# Swaps in a minibinder against a Rhodospirillales phage tail collar domain-containing protein

Target sequence: MNRKKTRISLAAATLALGTGVSMFSAPAYACGEDTYLGSICAVAAKYCPSGFLPAQGQLLSTSQNQALYYLLGNTYGGDGQTTFALPDLRGRTVTGVGSGPGLTPVPLGQRRGQEGVTLTPAQVPTANGPLSSGNQAATQTVPTLPPQLGLTYCISTGGLFPPQP

Starting binder: DLSLPPGELKRFRLRIREDGEEKTFRFKGFILEDDRLILFVQDENRNQYLFTVPDPEKFLEALRSGRGILEAEYMGKPVTVDFEEAPEQ

Computed backbone of the complex, before any changes:
């Protein structure tokens, strides 16, 4: 910066501030290459991006996936020696792990819920009261599924190892 | 502090010789466990491996200087690891 022209240049000062701000703000991508190993994301495409696999319960080799096995163990299946499984999210809603106040505890990897409930004849309401045993409509299945939209769930298999707190 | 931004991890490579062939790995992170360092690495085929380093101080020196030679265990075998900062390829 020289005398009159370079010292009065506000563009240099704003450029320095702009460059400094850009250096402090790295972009975050949901399914990016720098996503932590074992992170799960949803995509609207039929396939997962590079560095991800679909979360469909497939078995992986422990010897070729040592970091992911270090994180997951056999929580989702596998023999726990040469193979381990990814989570299987096909047809499943994700819920929080732990013990919320007044809620049933959810351990990591727990599967629960049903797509339908089978009613007994006594549980089927009619205008004349519940059905009795031996009626033509002896049992009924009631769907439990809300309206849903399927996306592809992807798990990071090539991401950075997450540091422990 | 051992918390590194993701961009700094990408700057490093690990090289070894295995059965007369040189193998290069991308550095994916590390932890300290039982006074040993576990290095998480990935090869060109996206396979993941662990290097167990019994001397964490050698690794810390390599991080600070941007290069170092580490003694480690890889696939159950002792290996010498050339840990270095390298340009993106």
């Amino acid at each position: 910066m020289n005398r009159k022209k370079t010292r009065i240049s506000l563009a240099a000062a704003t450029l320095a501030l702009g460059t400094g701000v850009s250096m402090f703000s790295a972009p975050a991508y949901a399914c990016g290459e720098d996503t932590y190993l074992g992170s799960i994301c949803a995509v609207a495409a039929k396939y997962c991006p590079s560095g991800f696999l679909p979360a469909q319960g497939q078995l992986l080799s422990t010897s070729q996936n040592q970091a992911l096995y270090y994180l997951l163990g056999n929580t989702y299946g596998g023999d726990g020696q040469t193979t381990f499984a990814l989570p299987d999210l096909r047809g499943r809603t994700v819920t929080g792990v732990g013990s919320g106040p007044g809620l049933t505890p959810v351990p990591l990897g727990q599967r629960r819920g049903q797509e339908g409930v089978t009613l007994t004849p006594a549980q089927v309401p009619t205008a004349n009261g519940p059905l009795s045993s031996g009626n033509q409509a002896a049992t009924q299945t009631v769907p439990t599924l809300p309206p849903q939209l399927g996306l592809t769930y992807c798990i990071s298999t090539g991401g950075l190892f997450p540091p422990q707190p | 502090d051992l918390s590194l931004p993701p961009g700094e991890l990408k700057r490093f490579r690990l090289r070894i010789r295995e059965d007369g062939e040189e193998k290069t790995f991308r550095f994916k992170g590390f932890i300290l466990e039982d006074d040993r360092l576990i290095l998480f690495v990935q090869d060109e085929n996206r396979n993941q491996y662990l290097f167990t380093v019994p001397d964490p101080e050698k690794f810390l020196e390599a991080l600070r200087s941007g290069r170092g030679i580490l003694e480690a265990e890889y696939m159950g075998k002792p290996v010498t690891v050339d840990f270095e900062e390298a340009p993106e390829q």

All structures and outcomes below were computed from models of the binding interface, not measured.

## K10Y, F40K and Q48F

In the starting binder, the first reference, helix residue Lys10 formed a salt bridge with target Asp34. Phe40, on strand 3, rested against target Ala67, Tyr70 and Phe161. Gln48, on strand 4, hydrogen-bonded to the backbone of target Gln64, Gln66, Ala67, Leu68 and Thr157.

The variant was predicted to bind far more weakly and had no reliable placement on the target. Losing a charge pair, an aromatic contact or the glutamine's amide could each have contributed.

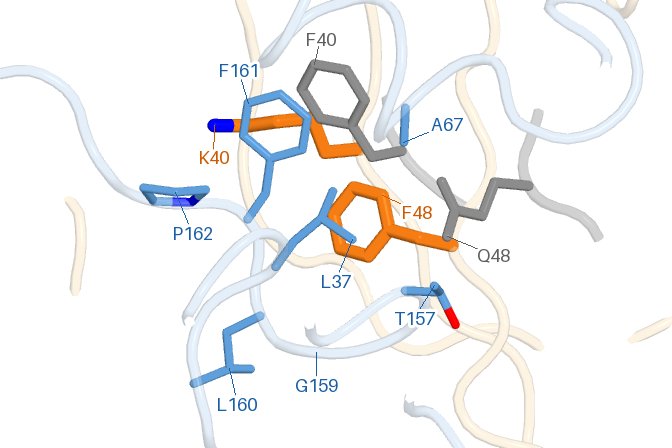
Q48F and F40K near target Leu37, Ala67, Thr157 and Phe161, with old side chains gray, new ones orange and target residues blue. The close-ups each come from a single predicted structure, whose polar contacts are dashed; the text counts only contacts that most of the models share.

## F40M

This swap replaced the binder ring lying against target Ala67, Tyr70 and Phe161. It was predicted to be strongly deleterious, leaving the binding mode uncertain. Methionine is also hydrophobic, so this patch probably needed the shape of a flat, rigid ring.

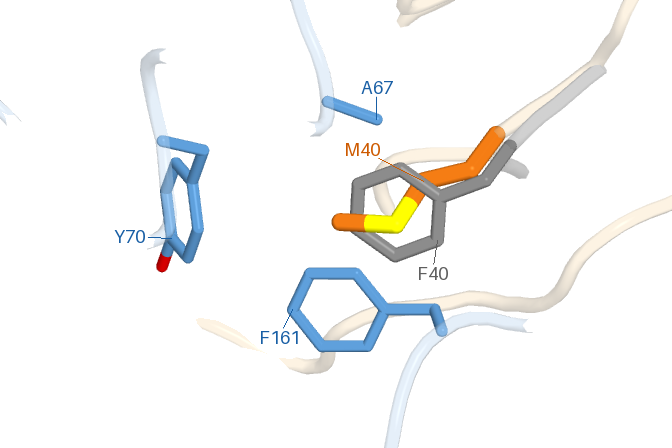
F40M beside target Ala67, Tyr70 and Phe161.

## K10E, E33I, R46Y and Y49G

Binder Lys10 paired with target Asp34, while binder Glu33 and Arg46 hydrogen-bonded to target Tyr70 and Ser50, respectively. Binder Tyr49 leaned on target Gln66.

Much weaker binding was predicted, with no dependable arrangement of the chains. Glu10 might have repelled the target's aspartate, and glycine might have loosened strand 4, but neither effect was isolated.

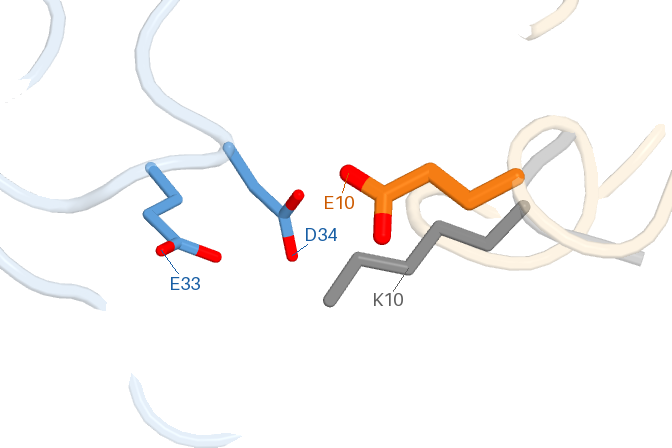
K10E near target Glu33 and Asp34.

## L9I, F40K, Y49F and L50F

The binder's helical Leu9 touched target Leu160, and Phe40 met the target's Ala67, Tyr70 and Phe161 patch. Binder Tyr49 and Leu50 contacted target Gln66, the leucine also through a backbone hydrogen bond.

This set was predicted to be severely deleterious and could not be positioned with certainty. Putting a charged lysine against a hydrophobic patch was one plausible cause.

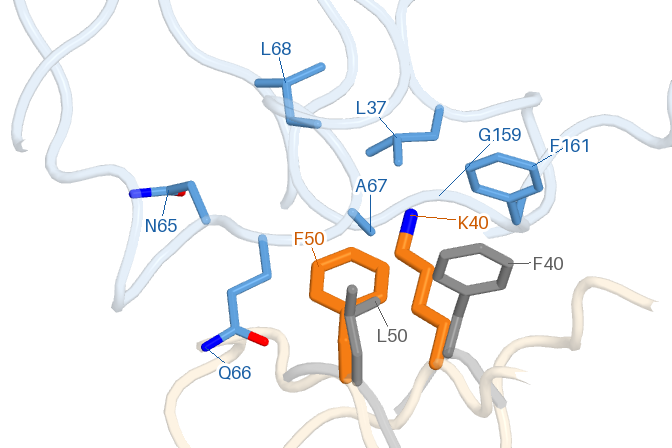
L50F and F40K near target Gln66, Ala67 and Phe161.

## K10A, K28I, E33F and Q42Y

Binder Lys28, on strand 2, hydrogen-bonded to the backbone of target Gly158 and paired its own backbone with target Phe161. Binder Gln42 only grazed that glycine, while Lys10 and Glu33 held target Asp34 and Tyr70.

The variant was predicted to bind more weakly, and its placement was unresolved. Several polar contacts were removed together, so their individual costs remained unknown.

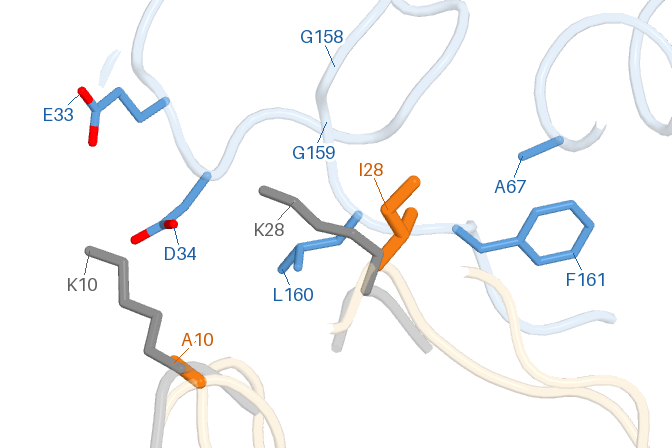
K28I and K10A near target Asp34, Gly158, Leu160 and Phe161.

## L9T, F40W and N47Y

Binder Leu9 had touched target Leu160, and binder Asn47 target Gln64. Binder Phe40 lay against the target's Ala67 and two aromatic rings.

Predicted binding became far weaker, with no trustworthy complex. The larger tryptophan or tyrosine may have crowded the interface, and threonine offered less hydrophobic surface than leucine.

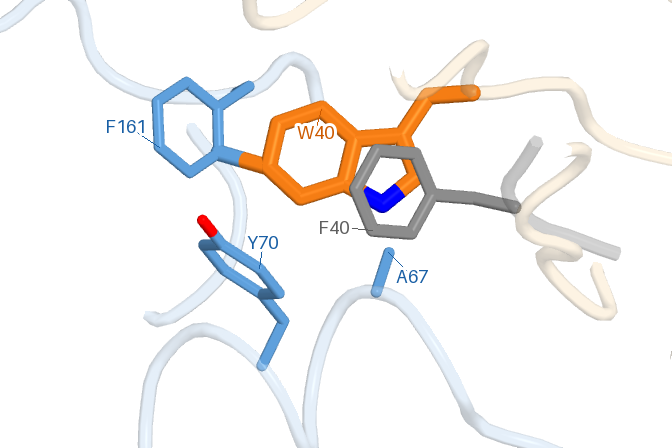
F40W against target Ala67, Tyr70 and Phe161.

## L50I

Leu50, on the binder's strand 4, contacted target Gln66 and hydrogen-bonded to it through the backbone. The swap was predicted to be neutral and was not adopted. Ile50 kept both interactions, probably because it is similar in size and the hydrogen bond needed no particular side chain.

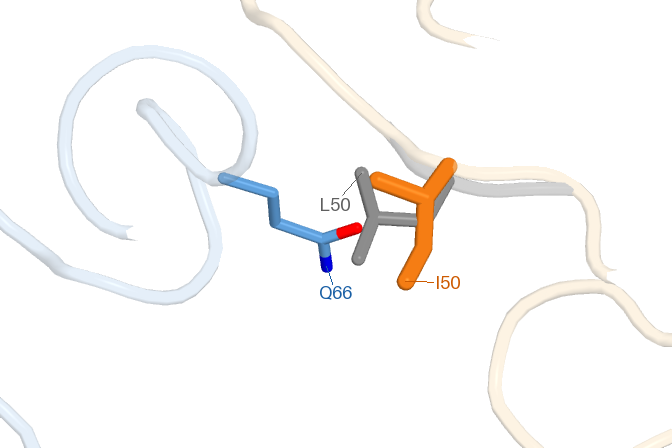
L50I next to target Gln66.

## L9M, Q42K and L50F

Binder Leu9 and Leu50 sat against target Leu160 and Gln66, respectively, and binder Gln42 brushed target Gly158.

Together the swaps were predicted to be highly deleterious, and no clear binding mode emerged. A ring at position 50 may have been too bulky, or Lys42 awkward beside the target's loop.

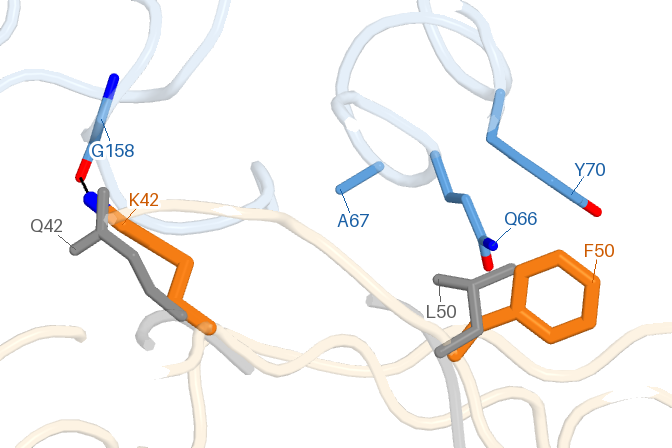
L50F and Q42K near target Gln66, Tyr70 and Gly158.

## F40M, Q42T and R46K

Binder Phe40 covered target Ala67, Tyr70 and Phe161, Gln42 skimmed target Gly158, and Arg46 hydrogen-bonded to target Ser50.

The variant was predicted to bind much more weakly, without a reliable orientation. F40M alone had behaved similarly, so little could be learned about its companions.

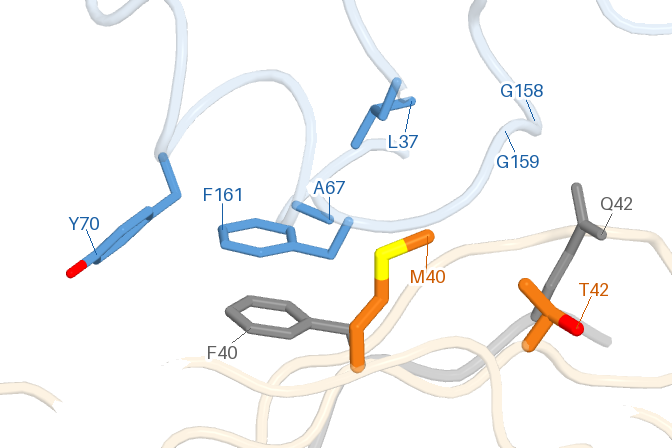
F40M and Q42T near target Tyr70, Gly158 and Phe161.

## K10R, F40I and Q48E

These swaps altered the binder's salt bridge to target Asp34, its ring beside target Phe161, and the glutamine bonded to the backbone of target Ala67, Leu68 and Thr157.

They were predicted to be strongly deleterious, leaving the complex ill defined. Arginine kept the positive charge, but isoleucine lacks a ring, and glutamate cannot donate hydrogen bonds as glutamine does. Either loss could have mattered.

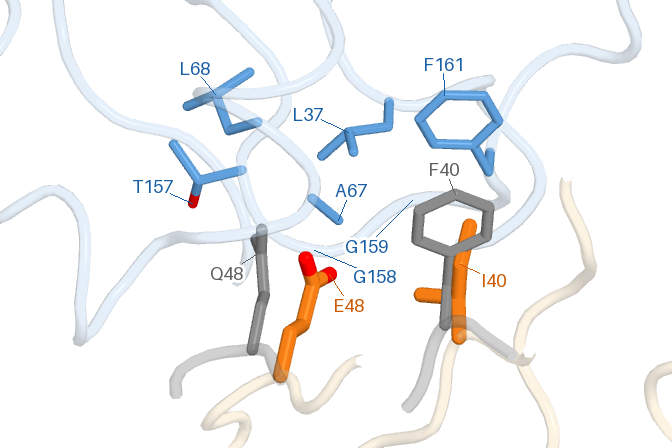
Q48E and F40I near target Ala67, Leu68, Thr157 and Phe161.

## K28Y

Binder Lys28 hydrogen-bonded to the backbones of target Gly158 and Phe161. With tyrosine there, far weaker binding was predicted and the binder's position became uncertain. A broad, rigid ring may not have fitted against this target loop.

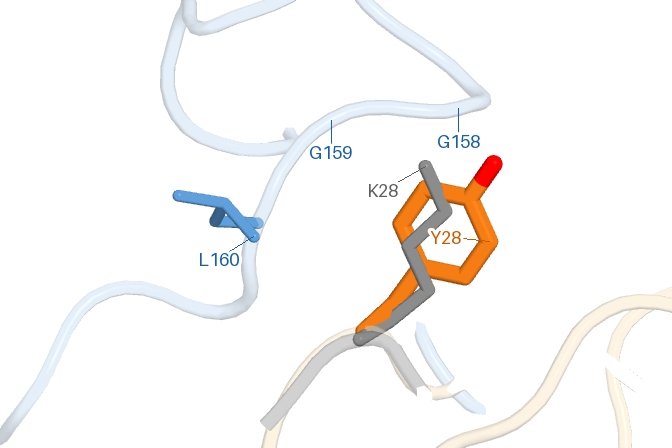
K28Y beside target Gly158, Gly159 and Leu160.

## F40W

Here the binder's Phe40, nestled against target Ala67, Tyr70 and Phe161, was the only residue changed. The swap was predicted to be severely deleterious and gave no convincing complex. Considered with F40M, this suggested a site closely fitted to phenylalanine, with too little room for a double ring.

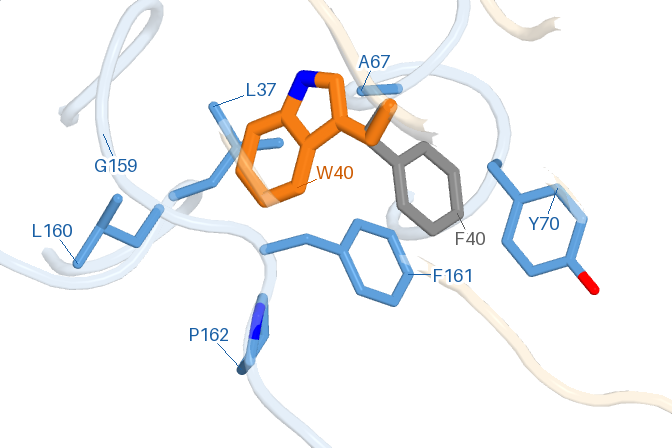
F40W among target Leu37, Ala67, Tyr70 and Phe161.

## K28L

Binder Lys28 reached the backbone of target Gly158 with its side chain and target Phe161 with its main chain. The leucine variant was predicted to bind more tightly and became the reference.

Leu28 kept the backbone pairing but lost the bond to target Gly158, and binder Leu9 lost contact with target Leu160. These losses did not explain the gain. Leucine may have avoided burying a charge beside the hydrophobic loop without adding tyrosine's bulk.

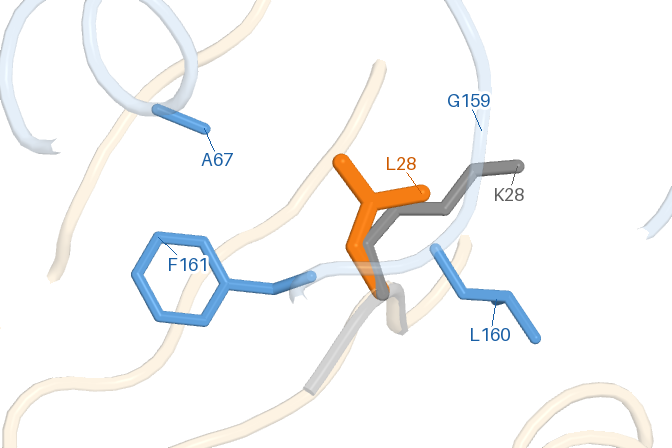
K28L near target Gly159, Leu160 and Phe161.

## I31E, Q42M and M75N

In the reference, strand 2 residue Ile31 touched target Tyr70, Phe161 and Gln164. Binder Gln42 hardly reached target Gly158, and the binder's loop residue Met75 had no consistent partner.

The combination was predicted to be beneficial, and all three swaps were carried forward. Met42 settled against target Gly158, and Asn75 hydrogen-bonded to target Gln66, while Glu31 retained only target Gln164. The new contacts may have outweighed those lost, though no swap was tested alone.

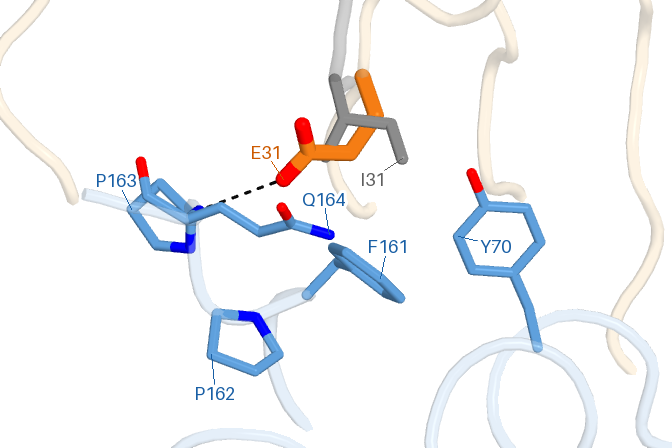
I31E near target Tyr70, Phe161 and Gln164.

## L9V, E33K, Y49F and L50I

Binder Leu9 by now lacked a steady contact. Binder Glu33 hydrogen-bonded to target Tyr70, and binder Tyr49 and Leu50 lay against target Gln66.

Tighter binding was predicted, making this variant the reference. Phe49 and Ile50 kept the contacts with target Gln66, and Ile50 also reached target Tyr70. Val9 and Lys33 only grazed target Leu160 and Tyr70, respectively, but binder Glu31 took over the hydrogen bond to that tyrosine. Binder Ser3 and Leu28 gained contacts with target Pro163 and Leu160. Since L50I alone had been neutral in the starting binder, the gain may have reflected a collective adjustment.

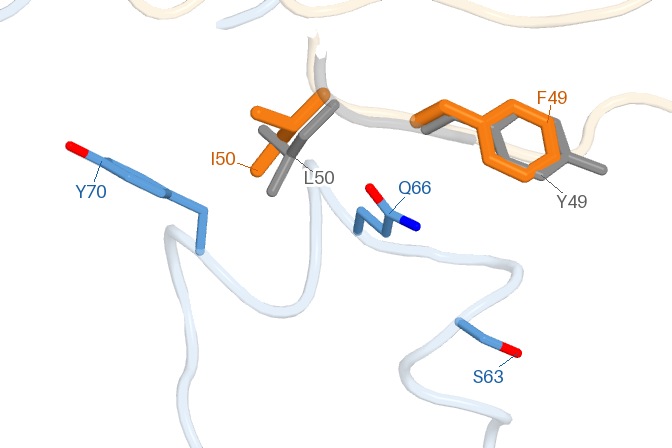
L50I and Y49F near target Ser63, Gln66 and Tyr70.

## E31R, E44S and E84V

Binder Glu31 hydrogen-bonded to target Tyr70 and Gln164 and touched target Phe161. Binder Glu44, in a loop, and Glu84, on strand 6, had no lasting target contacts.

The variant was predicted to bind more weakly, so the reference stood. Arg31 touched the same residues but made neither hydrogen bond, while Ser44 and Val84 stayed uninvolved. Binder Tyr74 gained a hydrogen bond to target Gln66, but Phe49 and Asn75 lost hold of that residue, and Leu28 left target Leu160. Losing the hydrogen-bond-accepting carboxylate at position 31 was a likely contributor.

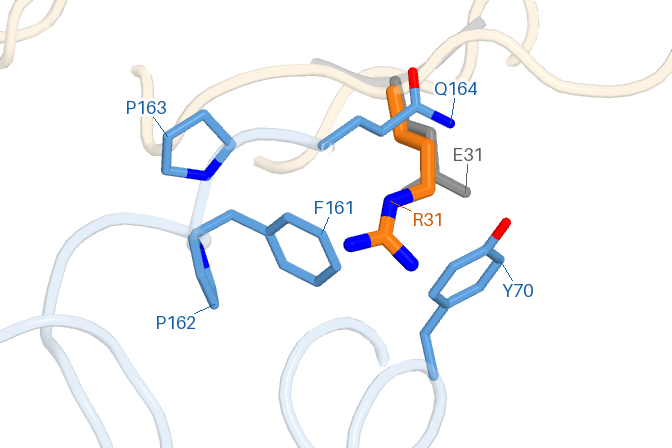
E31R near target Tyr70, Phe161 and Gln164.

## What the target wants from a binder

The best design combined L9V, K28L, I31E, E33K, Q42M, Y49F, L50I and M75N. It was predicted to bind far more tightly than the start, with a confidently modelled interface.

Final binder: DLSLPPGEVKRFRLRIREDGEEKTFRFLGFELKDDRLILFVMDENRNQFIFTVPDPEKFLEALRSGRGILEAEYNGKPVTVDFEEAPEQ

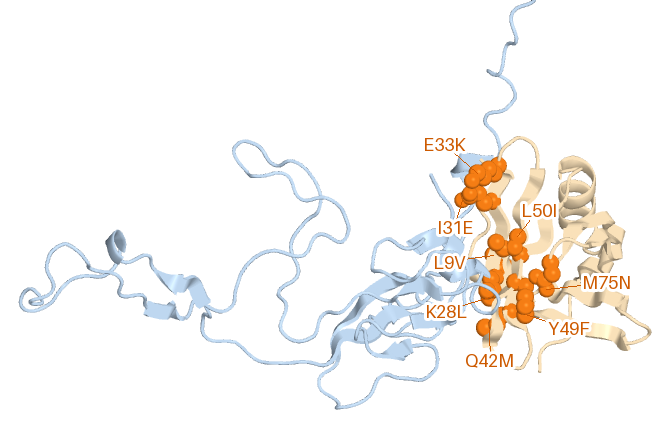
The final complex, with the target pale blue, the binder pale orange and side chains differing from the start as orange spheres.

The predictions favored phenylalanine at binder position 40, against target Ala67, Tyr70 and Phe161, and leucine at 28, beside target Leu160. With support only from combined swaps, they also favored keeping Gln48 for its bonds to the target backbone and Lys10 for its salt bridge to target Asp34.

Around target Gln66, the best models had an aromatic residue at binder position 49, a branched aliphatic one at 50 and a hydrogen-bonding asparagine at 75. Glutamate at 31 bridged target Tyr70 and Gln164.

The clearest things to avoid were methionine or tryptophan at binder position 40 and tyrosine at 28, each predicted to be strongly deleterious alone. Phenylalanine at 50 and arginine at 31 were also suspect, though tested only alongside other swaps.